# Nanobody substitutions against a transcription-repair-coupling factor domain protein

The target was a transcription-repair-coupling factor domain protein from a Prevotellaceae bacterium.

Target sequence: MLLYRELDSLASQEQIEAFRQRMKDRFGDLPPEGEELLRIVPLRALGRKAGAERLVLRKRTMTLYFVANPDSPFYRSNTFGKIIDFATQSFQRCVLEETGGKRRMKIKDVPSVETALLTLRAMLGGEE

Starting nanobody, numbered sequentially: QVQLVESGGGLVQAGGSLRLSCAASGSVSSIIATGWYRQAPGKQRDFLAVIRSNGGTKYADSVKGRFTISRDNAKNTAYLQMNSLKVEDTAVYYCAAALFNSLSLDYWGQGTQVTVSS

This is the structural model for those sequences.
Amino acid sequence: MLLYRELDSLASQEQIEAFRQRMKDRFGDLPPEGEELLRIVPLRALGRKAGAERLVLRKRTMTLYFVANPDSPFYRSNTFGKIIDFATQSFQRCVLEETGGKRRMKIKDVPSVETALLTLRAMLGGEE
Amino acid sequence: QVQLVESGGGLVQAGGSLRLSCAASGSVSSIIATGWYRQAPGKQRDFLAVIRSNGGTKYADSVKGRFTISRDNAKNTAYLQMNSLKVEDTAVYYCAAALFNSLSLDYWGQGTQVTVSS
């Protein structure tokens, strides 16, 4: 319980690396599952930068849920332009959908949080 | 629904130019982006360029500087100006439209052949 609460509070790569080092000092090298949990923090941050209100990674598919209001300035933003550019370049992997007012982008072939991070970094053009 | 029809393909010598057209009809106001793609025999379909409804463009590295995408809103037509053509550009060229409120890139034209001879 305390470990998960601390993970929720991490916001920067510096905080994540400090937490990683404390865990290594106490327990040794993290198992793969622990390393995956630490990658969720920057994944949430990148999802917010991509304009996603919600991000789901399930069954090798990453889904970004966007603001429902079609008049939101988000849909005229440079960020949304990058999303469209990525979807049209990666047309075999990407589906943009609207169902019941929910607007989302599904990206296939995302088997891990690490791949999700790489995908979002490529979509947004680099630095996070 | 949107229908797309490509035209302007043909035979051209290496170093030459062609302009492809993608005429859209139907619910054209719902289009948020129009893209150009190509497929050479035995290869997967490749992205070339996209123009967004706000005018923004993006190009594949393989065609930057040689190809230009543009749009004429009065005619509901997107164009791909192809200059300095190479034999490697020989392919069937397709346009596609993205309509966010309906679905992703589900609307494709029938394709137009471009053959570049040496």

All structures and binding changes described here were computed, and none was measured in a laboratory.

## Step 1: R52->L

R52, in the binder's CDR2, lay against target G81 and I84 and formed a salt bridge with D85 on the same helix. The leucine variant was predicted to bind far less tightly than the starting nanobody, which remained the working design. No reliable pose emerged. Leucine offers hydrophobic surface but cannot pair with a carboxylate, so the missing charge was a likely cause.

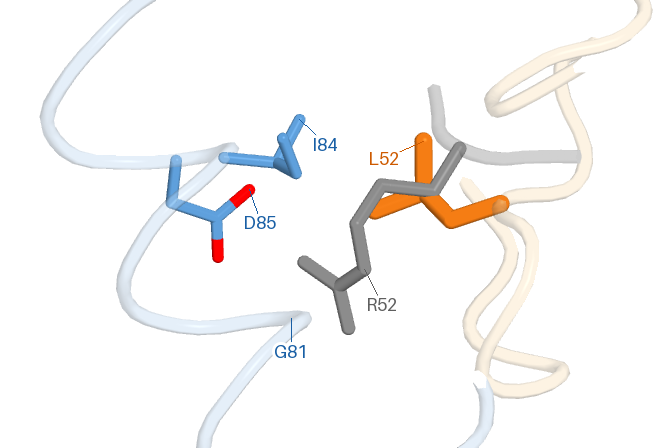
R52->L beside target G81, I84 and D85, with the old side chain in gray, the new one in orange and target residues in blue. Only one of the repeated predictions is pictured each time, with dashes for its possible hydrogen bonds; the text goes by what most predictions agree on, which may be fewer bonds.

## Step 2: S104->R

In CDR3, S104 rested on target strand residues V95 and L96 and shared a backbone hydrogen bond with L96. Arginine was computed to be a roughly neutral change and was not kept. The backbone bond, which needs no particular side chain, survived, while the packing and a hydrogen bond from binder N101 to target R103 disappeared. Those contacts apparently contributed little.

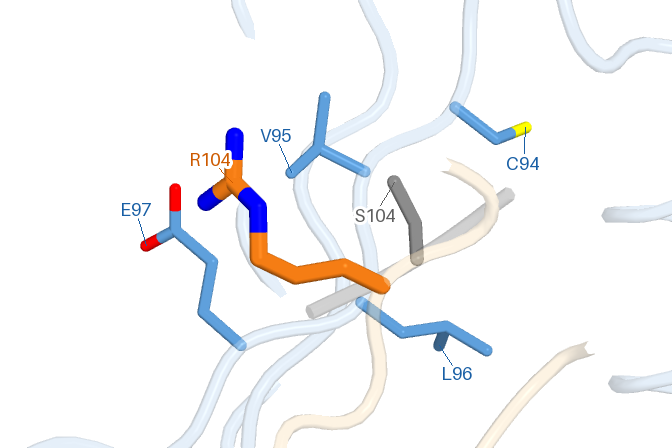
S104->R with target C94, V95, L96 and E97.

## Step 3: R52->S

Serine replaced the arginine that reached target G81, I84 and D85. The predicted outcome was a large loss of affinity, and R52 stayed. The complex again could not be modelled with confidence. A short polar side chain, lacking both reach and charge, seemed no better a stand-in than leucine.

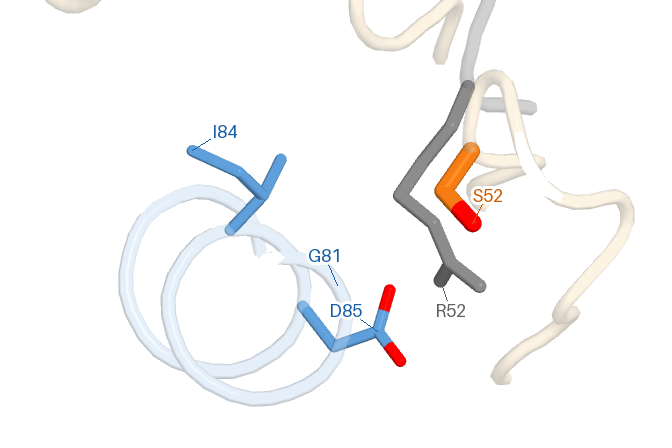
R52->S with target G81, I84 and D85.

## Step 4: L99->T

L99, in CDR3, had no consistent contact with the target. The threonine variant was predicted to bind more tightly and became the working design. T99 only grazed target L96, and the binder lost the N101 bond to target R103 and the S104 packing on V95. Neighbouring F100, however, now lay against more of the target. The β-branched threonine may have helped indirectly by reshaping the loop.

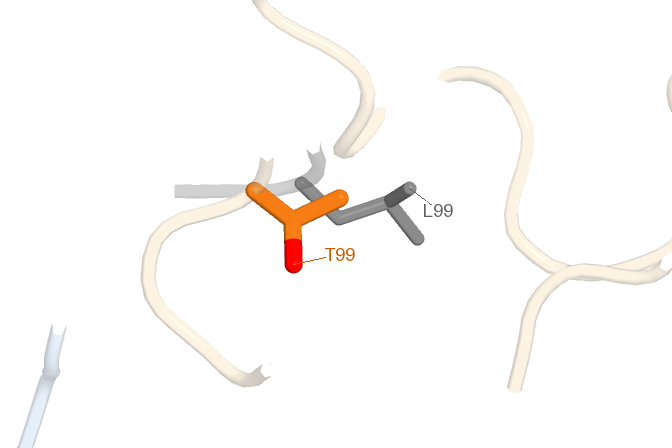
L99->T, with no target residue near enough to be drawn.

## Step 5: F100->K/S104->M

Binder F100 sat against target Y75, F80, L96, E97, E98 and R103, with backbone hydrogen bonds to E97 and E98. Binder S104 by now only brushed target F91 and C94. The modelled result was a far worse binder, and both substitutions were discarded.

K100 made just a backbone hydrogen bond to target R103, M104 found no lasting partner, and binder L105 left target F91. Removing the ring from a largely hydrophobic site was a plausible cause, although the two substitutions could not be separated.

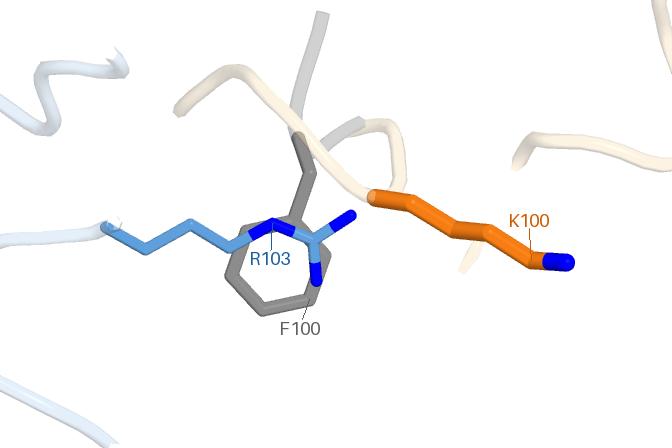
F100->K with target R103, the old binder superimposed on the new pose.

## Step 6: A33->T

A33, in CDR1, lightly touched I84 and T88 on the target helix. The prediction was a large loss of affinity, so alanine remained. No dependable pose was found. A methyl group this close to the helix may have left no room for a branched side chain.

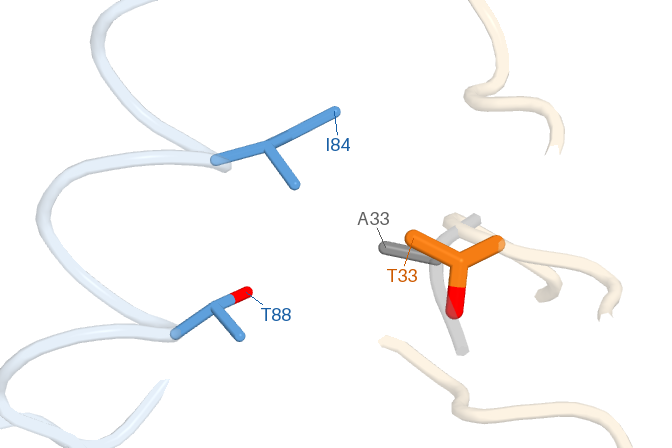
A33->T with target I84 and T88.

## Step 7: F100->D

Aspartate replaced the ring that lay among target Y75, F80, L96 and R103. This variant was predicted to bind less tightly than the working design and was dropped. D100 formed a backbone hydrogen bond to R103, but no salt bridge, and the packing was gone. A small charged group probably suited the hydrophobic surface poorly.

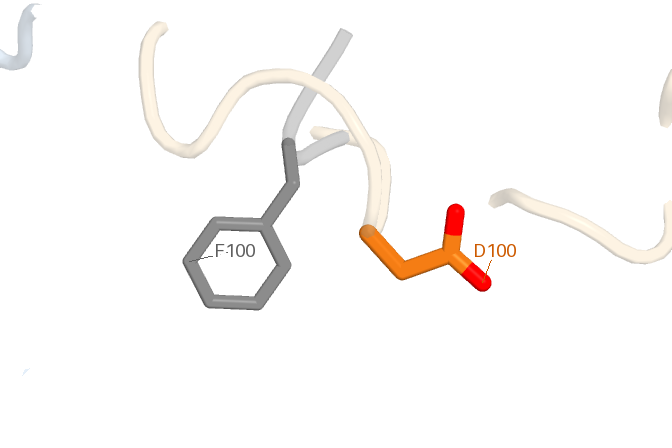
F100->D, the old binder superimposed on the new pose, with no target residue near enough to be drawn.

## Step 8: R52->E/F100->W

This step changed both the binder's partner for target D85 and its ring against target Y75 and F80. The pair was computed to give a far worse binder and was not adopted. No credible pose resulted. Glutamate would be expected to repel D85, and the other replacements of R52 had failed on their own, so the step said little about tryptophan.

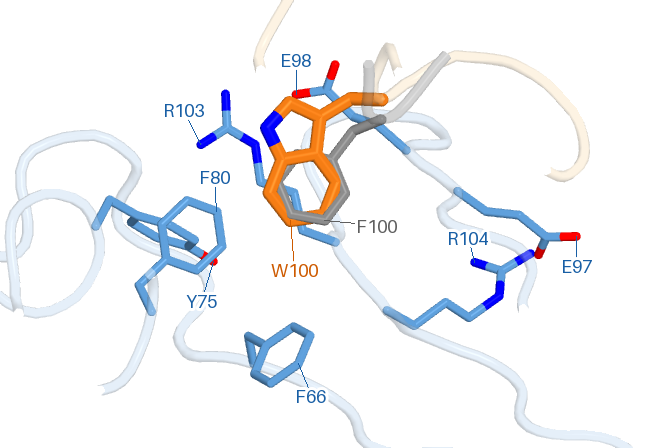
F100->W with target F66, Y75, F80, E97, E98, R103 and R104.

## Step 9: F100->Y

Tyrosine added a hydroxyl to the ring lodged against target Y75, F80 and L96. The predicted outcome was a loss of affinity, and phenylalanine stayed. The pose shifted, leaving Y100 just touching target P70 and R103 while binder L103 settled against target R103. Aromatic character alone seemed insufficient, perhaps because the site could not accommodate a polar tip.

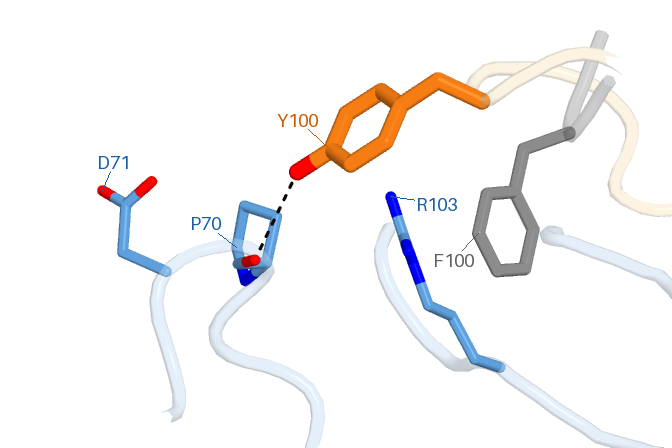
F100->Y with target P70, D71 and R103, the old binder superimposed on the new pose.

## Step 10: F100->I

Isoleucine put a branched aliphatic group in place of the ring that spanned target Y75, F80 and L96. The variant was predicted to bind less tightly and was set aside. The binder moved again: I100 merely skimmed target R103, and binder L103 met target F80. Taken with tyrosine, this suggested that the site needed both the flat shape and the nonpolar character of phenylalanine.

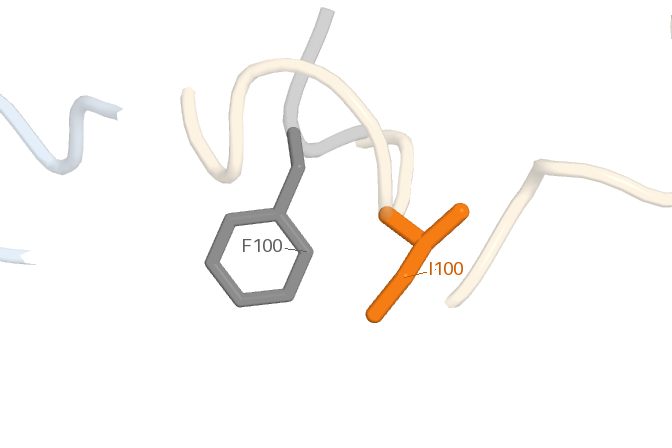
F100->I, the old binder superimposed on the new pose, with no target residue near enough to be drawn.

## Step 11: I32->L

I32, in CDR1, lay against target I84. By prediction, leucine made a better binder, and it joined T99 in the working design. L32 kept I84 and also reached target F80, while binder F100 gained contact with target F66. Moving the branch one carbon outward probably let a side chain of the same size fit this hydrophobic patch more closely.

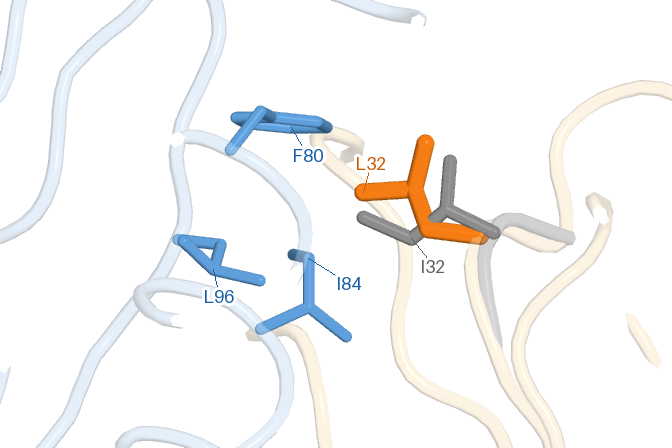
I32->L with target F80, I84 and L96.

## Step 12: F100->D

Aspartate was tried in the new background, where F100 touched target F66, Y75, F80, L96, E97 and R103 and shared a backbone bond with E98. A large loss of affinity was predicted, and F100 was retained.

D100 made only glancing contact with target R103. Binder L32 lost target F80 and binder K58 lost target Q89, although binder L103 gained target L96. These wider losses suggested that the ring also helped to seat other parts of the nanobody.

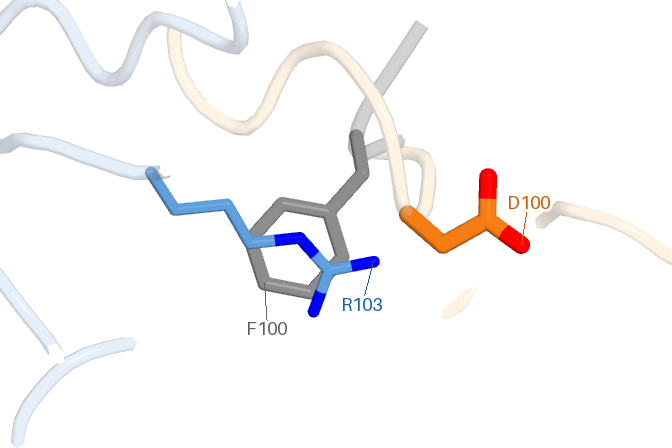
F100->D with target R103, the old binder superimposed on the new pose.

## Step 13: S102->G

S102, in CDR3, brushed target L96 and E97. The glycine variant was predicted to bind about as tightly as the working design and was not carried forward. G102 formed a backbone hydrogen bond with L96, and binder S104 bonded to the backbone of target C94, but binder F100 lost target F66. The gains and the loss may have cancelled.

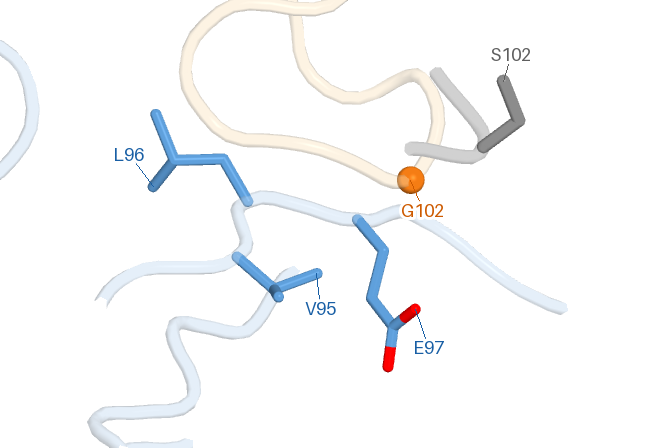
S102->G with target V95, L96 and E97.

## Step 14: A98->T/S104->G

In CDR3, A98 lightly touched target T88 and L96, while S104 lay against L96 and hydrogen-bonded to its backbone. The pair was computed to give a better binder, and both substitutions entered the working design.

T98 kept the same faint contacts, and G104 only skimmed target V95, L96 and E97. Binder N101 gained backbone hydrogen bonds with target L96 and E98, whereas binder F100 lost its bond to E98 and binder L105 left target F91. The loop may have paired more favorably with the target strand, but neither substitution was tested alone.

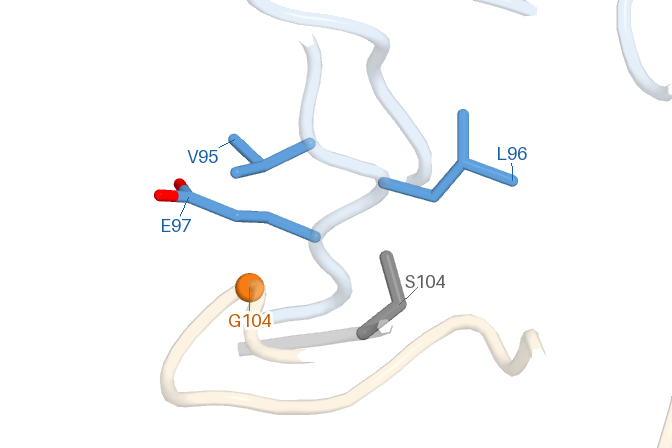
S104->G with target V95, L96 and E97, the old binder superimposed on the new pose.

## Step 15: N54->D/S102->T

N54, in CDR2, had no regular target contact, and binder S102 now grazed target E98 and T99. No real change in affinity was predicted, and neither substitution was kept. D54 stayed clear of the target and T102 made the same light contacts, as might be expected at the margins of an interface.

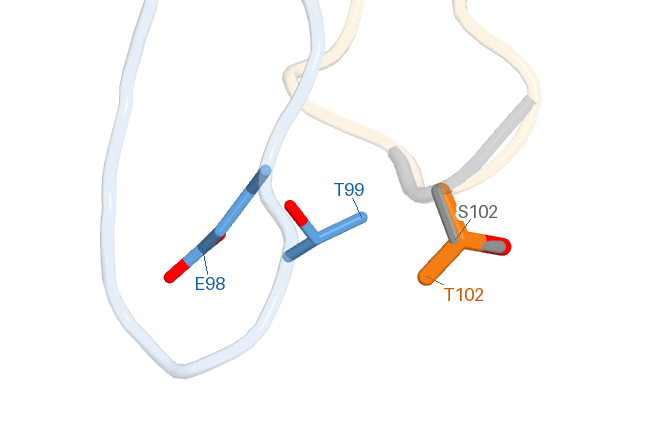
S102->T, from the double substitution, with target E98 and T99.

## Step 16: S102->T

Threonine alone replaced the serine beside target E98 and T99. This variant was predicted to bind about as tightly as the working design, which stayed unchanged. T102 rested more firmly on target T99, but the extra methyl group apparently added little.

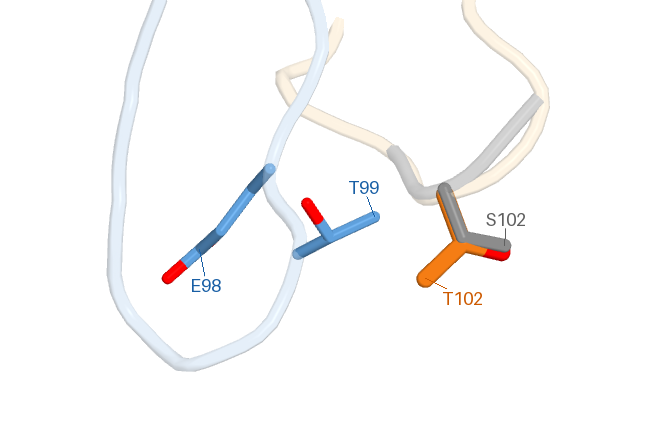
S102->T on its own, with target E98 and T99.

## The resulting design

The best design carried I32->L/A98->T/L99->T/S104->G. It had a confidently modelled interface and was predicted to bind far more tightly than the starting nanobody.

Its sequence: QVQLVESGGGLVQAGGSLRLSCAASGSVSSILATGWYRQAPGKQRDFLAVIRSNGGTKYADSVKGRFTISRDNAKNTAYLQMNSLKVEDTAVYYCAATTFNSLGLDYWGQGTQVTVSS

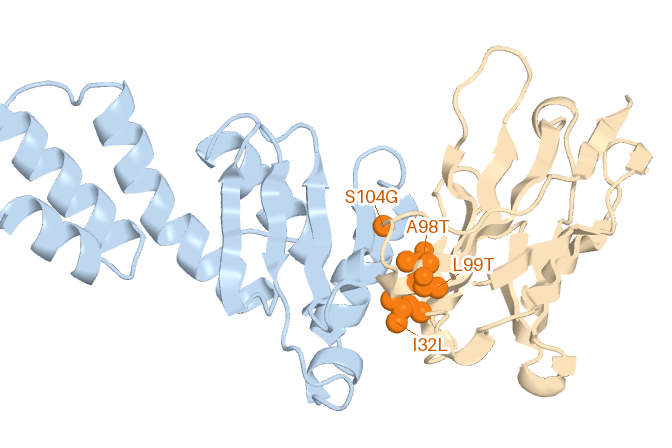
The whole final complex, with the target in pale blue, the binder in pale orange and side chains that differ from the start as orange spheres.

## What the target favored

The predictions favored arginine at binder position 52, paired with target D85, and phenylalanine at 100, against target F66, Y75, F80, L96 and R103. Leucine at 32 extended the hydrophobic contact across target F80 and I84. In CDR3, they favored T99 and the T98/G104 combination, with which the N101 backbone bonded to target L96 and E98.

The remaining contacts were never varied. Binder Y37, R45 and W108 gathered around target F91; Y37 bonded to the backbone of target T88; binder F47 and V50 lay against T88; and binder K58 met target D85 and Q89.

The predictions argued against uncharged or acidic residues at 52, charged, aliphatic or hydroxyl-bearing replacements at 100, and enlarging A33 to threonine. The substitutions tried at 54 and 102 made little predicted difference.